The target is ribonuclease HI from Enterococcaceae.

Target sequence: MQNERIVTVVLKIYIDASTKGNPGPSGGGFMIIGEGLYVQKSFPFTQKLTNHQAEFSVLSSLLDYLLEENLVEHTITVHTDSKVVAQAIAKKFTKNSAFDSLVEEILIKFALFPLLFLKWIPESQNKGADHLARQGLAKALKL

Starting minibinder: MSYLLEQFEDVAELLIEHYQEVQAAMEDPEEPPTDEDRADYRAKFYRLIAQLEELGPELIEAIREEQ

Folding the sequences together gives this model.
Amino acid sequence: MQNERIVTVVLKIYIDASTKGNPGPSGGGFMIIGEGLYVQKSFPFTQKLTNHQAEFSVLSSLLDYLLEENLVEHTITVHTDSKVVAQAIAKKFTKNSAFDSLVEEILIKFALFPLLFLKWIPESQNKGADHLARQGLAKALKL
Amino acid sequence: MSYLLEQFEDVAELLIEHYQEVQAAMEDPEEPPTDEDRADYRAKFYRLIAQLEELGPELIEAIREEQ
């Protein structure tokens, strides 16, 4: 019998972006798993983005969703297959000025979460989020 | 196999990864942690350890009941 006194520990989140061209139409996707949650979202971006801009933008969109849904106080692990995103957030800066405002925005949002972690994973372990991102791209192509 | 075991493993993995990230940050000569960063590191350590302290006895009890 599970003990209901145990605080829910970890939400596992997977994000990905998909872009046609570089820059080009882009879509994002994320999935949230844990504590009885199983959320899948796919969405288009209205602006043409580079691959890396789209990857940063999906992370920012995820953080907005978590804030809107009051999923802030959980223990949260966000998984990305983008080394660029993972490295930029870990070091709290980027050498590429094209990402400066996106990184700053994400860091401001991260500070609102007491226990949020960003982890890099291989693409082979991120197929669910990739599928959602491709659905998001399909939506963007219809705009 | 059990919900409690998965939760314990997830928190333990996060604790190990957090330690590794803090260790790397403390050794970075170009961008040393601020006082605010250090406070955040400690708060996250405390919270993760507290979760393990809460889960451990519950997991042991659940294992005993399944036997």

All structures and binding outcomes described here were computed predictions, and none was measured.

The E17D+E58R variant was built from the starting design and was predicted to bind neither more strongly nor more weakly. On the binder's first helix, Asp17 kept the salt bridge that Glu17 had made to target Lys119. On the second helix, Glu58 had only grazed target Arg5 and Ile6, whereas Arg58 paired with target Glu4. That new charge pair brought no evident net gain, and the starting design remained the parent.

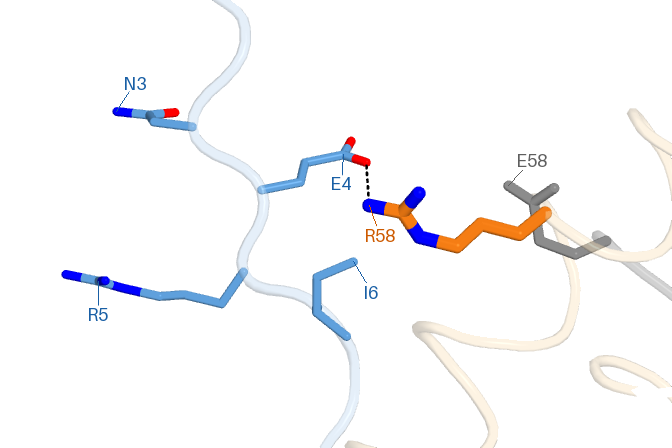
E58R beside target Asn3, Glu4, Arg5 and Ile6, with the old side chain in gray, the new one in orange and target residues in blue. The close-ups each come from a single predicted structure, whose polar contacts are dashed; some don't hold up in repeat predictions, and the text doesn't count them.

In round 2, E17Y+L48N was predicted to be strongly unfavorable and was dropped. The variant could not be placed reliably on the target, so only the old contacts offered clues. Tyrosine could not reproduce the salt bridge from binder Glu17 to target Lys119, and a polar asparagine seemed a poor substitute for Leu48, which had packed from the second helix against target Leu115. Either change could have been responsible.

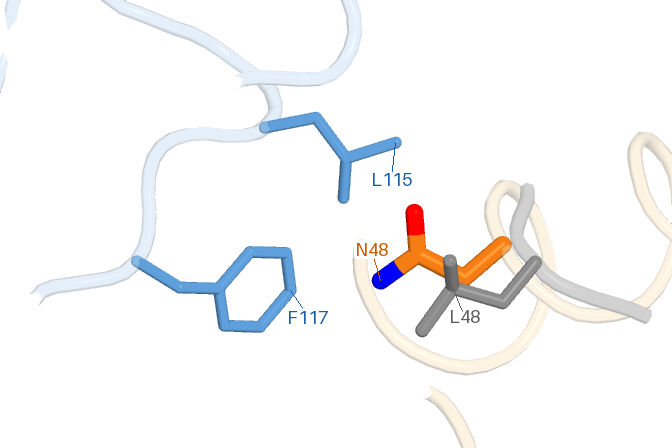
L48N overlaid on the parent's pose, near target Leu115 and Phe117.

For L48S+L55F, the computed verdict was binding much weaker than the parent's, and the pair was discarded. Again no trustworthy pose emerged. Serine removed most of the nonpolar side chain that binder Leu48 had laid against target Leu115, while Leu55, further along that helix, had made no consistent target contact. Two losses with polar residues at position 48 suggested a need for hydrophobic bulk there, although each involved a second mutation.

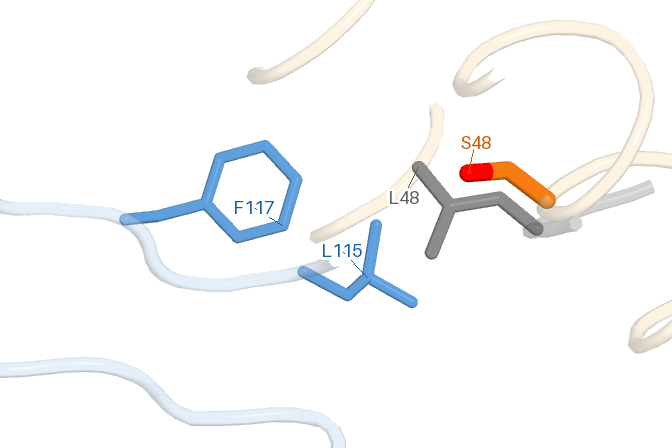
L48S overlaid on the parent's pose, near target Leu115 and Phe117.

In round 4, Y3F+E31Y appeared to boost predicted binding and became the parent. Near the start of the first helix, binder Tyr3 had just brushed target Thr8; Phe3, lacking the hydroxyl, packed against target Glu35. In the loop between the helices, Glu31 had hardly reached target Lys91 and Phe93, but Tyr31 settled against Phe93, one aromatic ring on another. Both positions traded marginal contact for packing, and either may have supplied the gain.

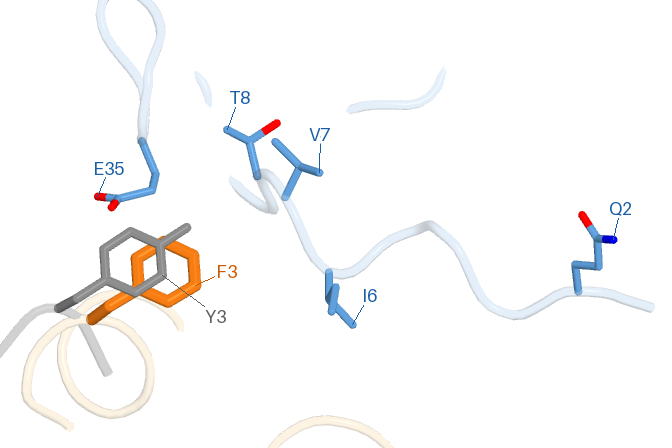
Y3F with target Gln2, Ile6, Val7, Thr8 and Glu35.

Introduced into this new parent, V11W+E30V loosened predicted binding and was not kept. The model found no dependable pose. Binder Val11, on the first helix, had lain just within reach of target Val10, and a tryptophan may have been too large for that spot. In the binder's loop, Val30 could not maintain the salt bridge from Glu30 to target Lys95.

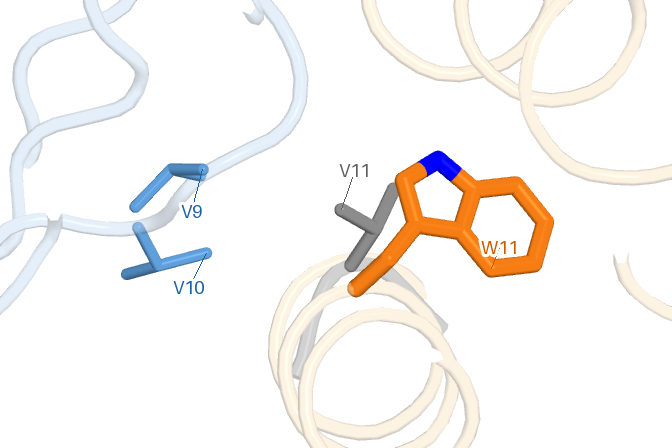
V11W near target Val9 and Val10.

The L14V+E58R variant of round 6 was predicted to be the stronger binder and replaced the parent. Leu14, in the first helix, had packed on target Phe117; the shorter Val14 retained that contact and added target Thr75, although binder Leu48 lost its own contact with Phe117. Position 58 went from no regular contact to a glancing one with target Val7. A better fit of the valine was the more natural reading, but the two mutations were not separated.

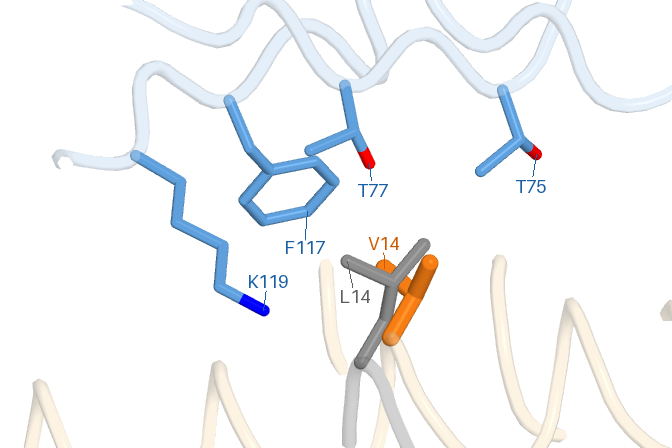
L14V among target Thr75, Thr77, Phe117 and Lys119.

V14A+R47Q came out as highly unfavorable in the prediction, and the parent stood. No convincing complex was obtained. Alanine stripped away the methyl groups of binder Val14, which had packed against target Thr75 and Phe117. On the second helix, glutamine replaced the longer, charged Arg47, which had rested on target Pro114 and Leu115. Thinning both helices' contacts with this largely nonpolar patch may have been too much.

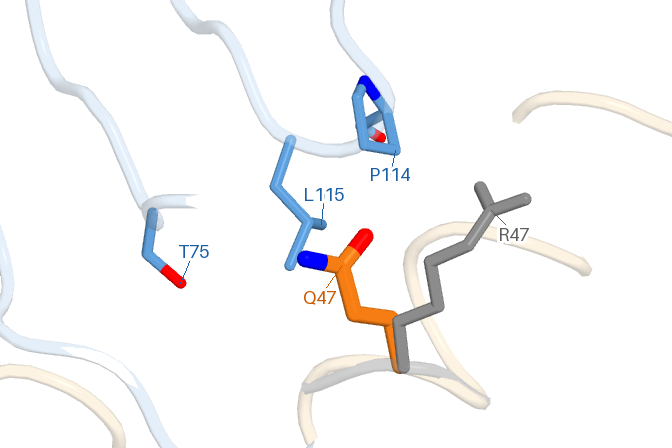
R47Q overlaid on the parent's pose, near target Thr75, Pro114 and Leu115.

For E30R+R47K, predicted binding was essentially unchanged, and neither mutation was carried forward. Binder Lys47 packed on target Pro114 and Leu115 as arginine had, suggesting that either long, basic side chain would serve. Binder Glu30 had no stable contact in this parent, and Arg30 brought a positive charge close to target Lys91. Any repulsion there may have been offset by a new salt bridge between binder Glu54 and target Arg5.

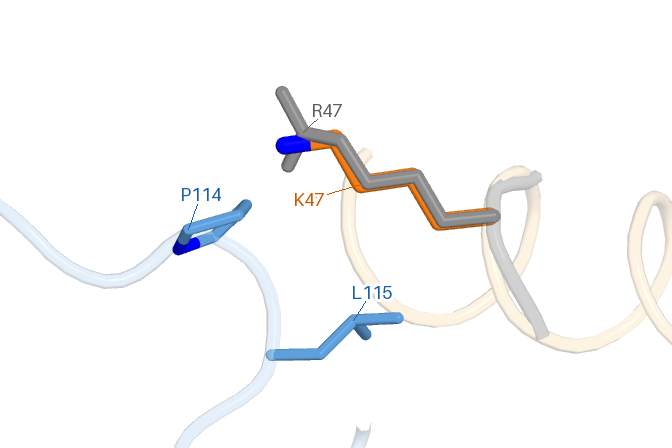
R47K against target Pro114 and Leu115.

In round 9, E17A+E30P appeared to compromise predicted binding and was set aside. Binder Glu17 had both packed against target Lys119 and paired with its charge, and Ala17 did neither. Pro30 gained packing on target Lys91, though it may also have constrained the binder's loop. The lost salt bridge was the simplest explanation, consistent with aspartate having been tolerated at position 17 while the tyrosine variant fared badly.

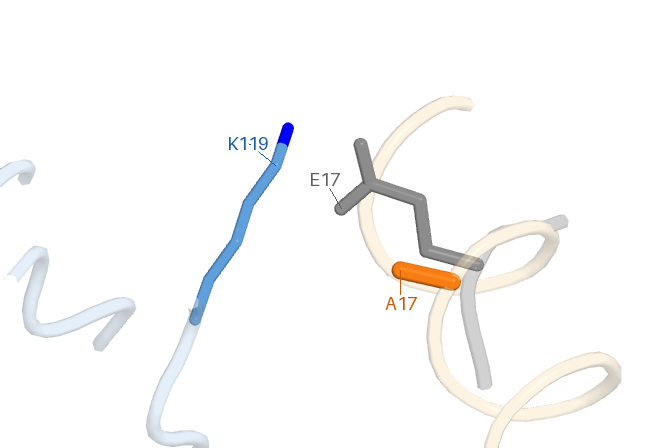
E17A opposite target Lys119.

Built into the same parent, R47I+Q51K weakened modelled binding and was rejected. Binder Ile47 held on to target Leu115 but no longer reached Pro114. One helical turn away, Gln51 had hydrogen-bonded to target Thr75; Lys51 instead bonded to the backbone of target Val7 and packed on Thr8 and Leu115. Binder Val14 also picked up target Val10. These additions evidently did not compensate, perhaps because a lysine charge was costly to bury among mostly nonpolar neighbors.

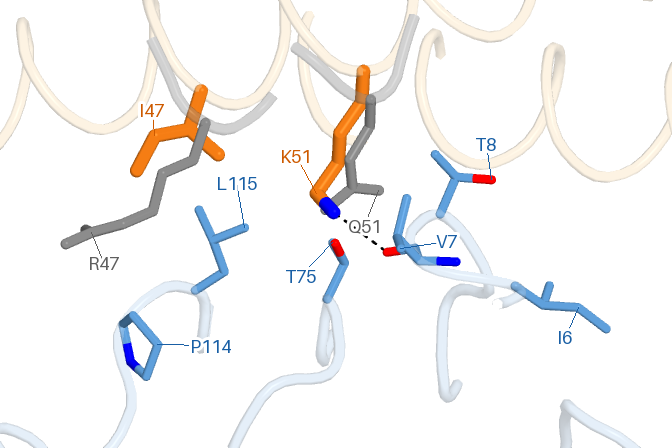
Q51K and R47I with target Ile6, Val7, Thr8, Thr75, Pro114 and Leu115.

The E17D+R42G variant was computed to bind more strongly than its parent and took its place. Binder Asp17 preserved both the packing and the salt bridge with target Lys119. Nearby, binder Glu13 gained a salt bridge to that lysine and Asp10 gained packing on target Lys12, while Arg47 slipped off target Pro114. Position 42, in the second helix, had no sustained target contact as arginine or glycine. The acidic face of the first helix may have seated better, but E17D had been part of a neutral pair in round 1, so the source of the gain remained uncertain.

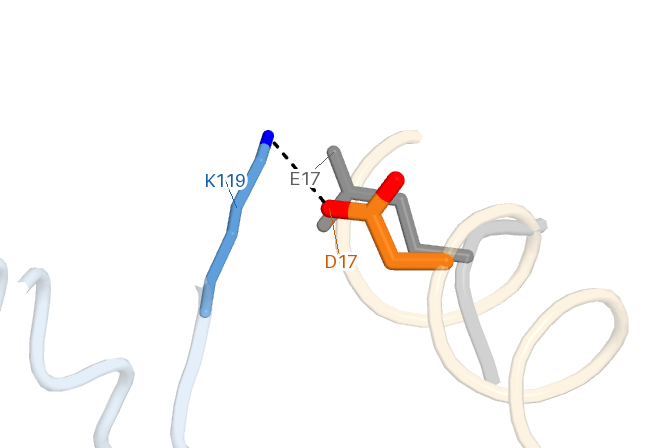
E17D beside target Lys119.

In round 12, V11A+K44R was unfavorable by prediction and went no further. Binder Ala11 skimmed target Val10 much as valine had. In the second helix, Arg44 kept the packing of Lys44 on target Leu115 and Phe117 and added a hydrogen bond to the backbone of Leu116. The contacts did not explain the loss.

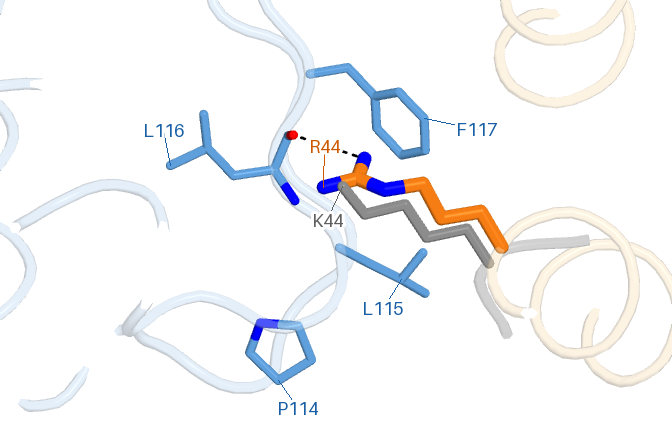
K44R alongside target Pro114, Leu115, Leu116 and Phe117.

With Q7T+R47I, the prediction was for weaker binding, so the parent was retained. On the first helix, Gln7 had lightly touched target Thr8 and Val9, and Thr7 reached only Thr8. Binder Ile47 packed on target Leu115, as Arg47 had. Elsewhere, binder Asp10 lost its packing on target Lys12, and binder Leu48 came away from Leu115. Both new residues were beta-branched, which helices tend to accommodate poorly, and they may have shifted their neighbors.

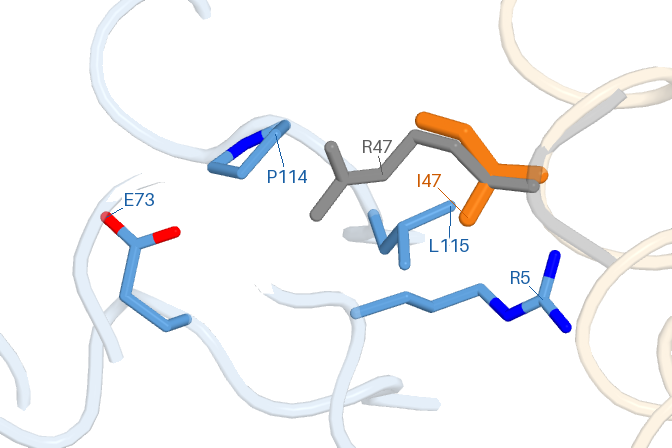
R47I with target Arg5, Glu73, Pro114 and Leu115.

In round 14, Q20N+Q51L appeared to strengthen predicted binding and became the parent. Binder Leu51 gave up the glutamine's hydrogen bond to target Thr75 and packed on target Ile6 and Thr8. Binder Gln7 now hydrogen-bonded to target Thr8 and Glu35, and Arg47 regained target Pro114, though Asp17 lost its packing on target Lys119. Neither residue at position 20, in the first helix, engaged the target consistently. Leucine thus seemed the likelier contributor, offering an uncharged, hydrophobic surface where the lysine variant had done poorly.

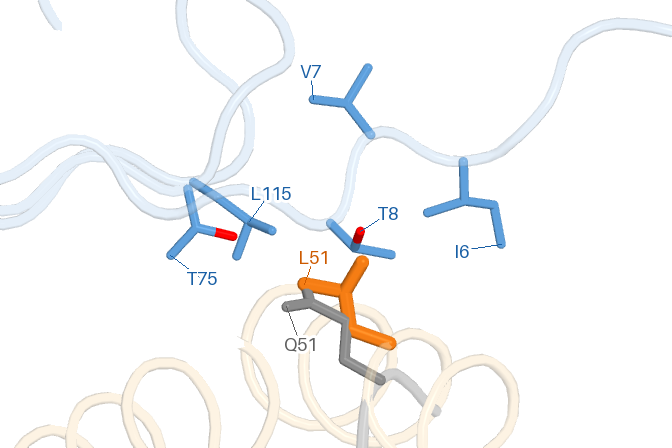
Q51L among target Ile6, Val7, Thr8, Thr75 and Leu115.

Added to that parent, D10L+L52R sharply loosened predicted binding and was abandoned. In the first helix, Leu10 kept the aspartate's packing on target Val10 but lost both the packing and the salt bridge with Lys12. Binder Gln7 exchanged its contacts with target Thr8 and Glu35 for a hydrogen bond to the backbone of Val10. Position 52, in the second helix, had no persistent target contact before or after, so any effect of the arginine was presumably indirect.

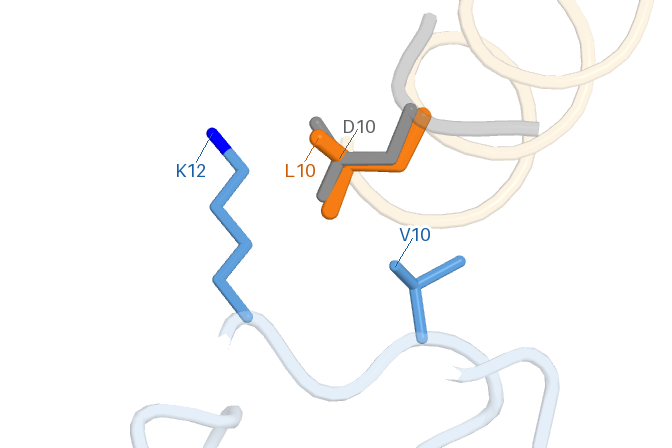
D10L next to target Val10 and Lys12.

The Y31K+E54D variant was predicted to be by far the weaker binder, and the parent was kept. Lys31 still lay against target Phe93, but it replaced an aromatic ring with a positive charge beside a lysine-rich target loop. Binder Asp28 lost its salt bridge to target Lys91. In the second helix, Asp54 grazed only target Thr8, where Glu54 had also brushed Arg5, and binder Leu51 lost target Ile6. Both ends of the interface seemed to suffer, and the cost could not be assigned to one mutation.

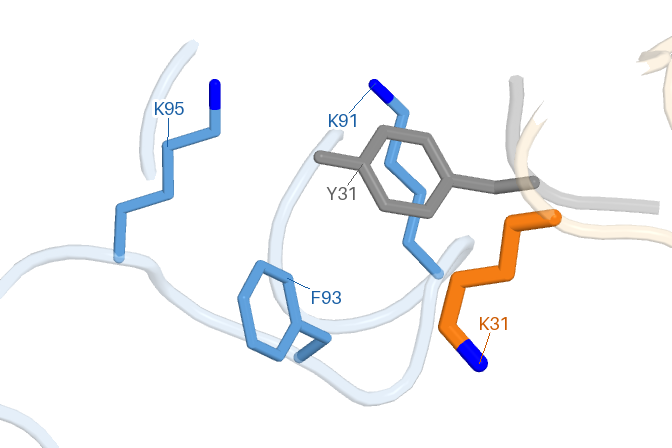
Y31K near target Lys91, Phe93 and Lys95.

In round 17, D10L+P57R had no appreciable predicted effect and was not adopted. Binder Leu10 again lost target Lys12, and Gln7 rearranged as in round 15. Binder Phe3 gained packing on target Val9, while binder Glu6 came close to the like charge of target Glu35. Position 57, in the second helix, stayed clear of regular target contact. Losing the Lys12 salt bridge was therefore not necessarily costly. The drop in round 15 may have owed more to L52R, perhaps through the binder's own fold, unless P57R compensated here.

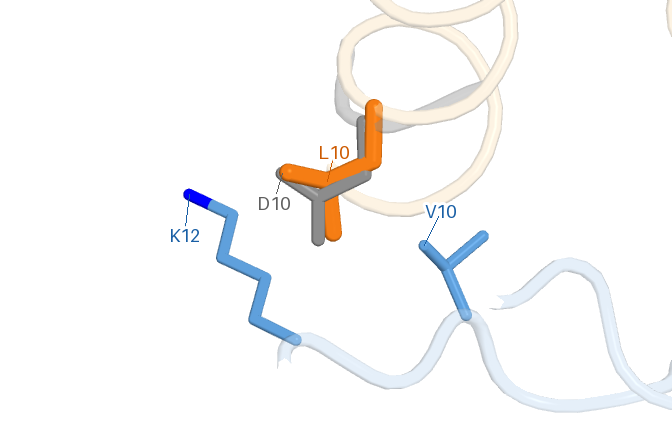
D10L facing target Val10 and Lys12.

The best design overall was the one from round 14, carrying Y3F+L14V+E17D+Q20N+E31Y+R42G+Q51L+E58R. It was predicted to bind far better than the starting design, with a confidently modelled interface.

Final sequence: MSFLLEQFEDVAEVLIDHYNEVQAAMEDPEYPPTDEDRADYGAKFYRLIALLEELGPRLIEAIREEQ

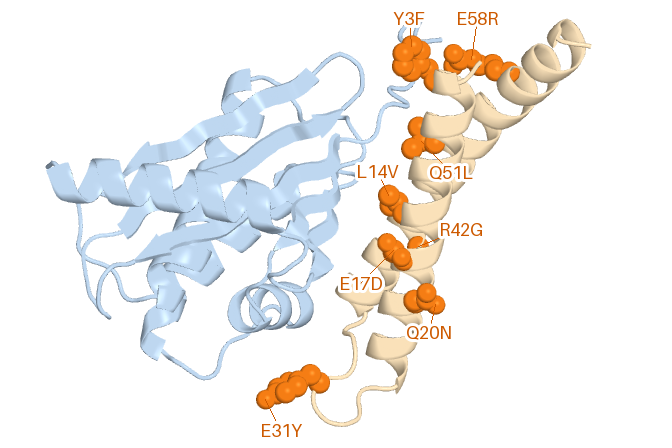
The final complex, with the target in pale blue, the binder in pale orange and the side chains that differ from the start as orange spheres.

The predictions favored a binder that covered target Leu115 and Phe117 with well-fitted side chains. Binder Val14, His18 and Lys44 met Phe117, while Lys44, Arg47 and Leu48 met Leu115. The preferred residues were a compact hydrophobe at binder position 14, leucine at 48 and a long basic side chain at 47. Beyond that center, the models favored leucine at 51 against target Ile6 and Thr8, supported by binder Leu55, and aromatic rings at 3 and 31 against target Glu35 and Phe93. Binder Gln7 supplied hydrogen bonds to target Thr8 and Glu35.

Around this packing, the predictions favored acidic residues facing the target's lysines, most clearly at binder position 17 opposite Lys119. Binder Asp10, Asp28, Glu30 and Asp37 paired with target Lys12, Lys91, Lys95 and Lys92, respectively, although positions 10 and 30 could each be changed without a net loss in one variant. The models disfavored variants with a polar residue at binder position 48, alanine at 14, no acid at 17, isoleucine or glutamine at 47, lysine at 31 or 51, or arginine at 44 or 52. They also disfavored those replacing Val11 or shortening Gln7. Every mutation was tested with a partner, so these preferences remained inferences from pairs.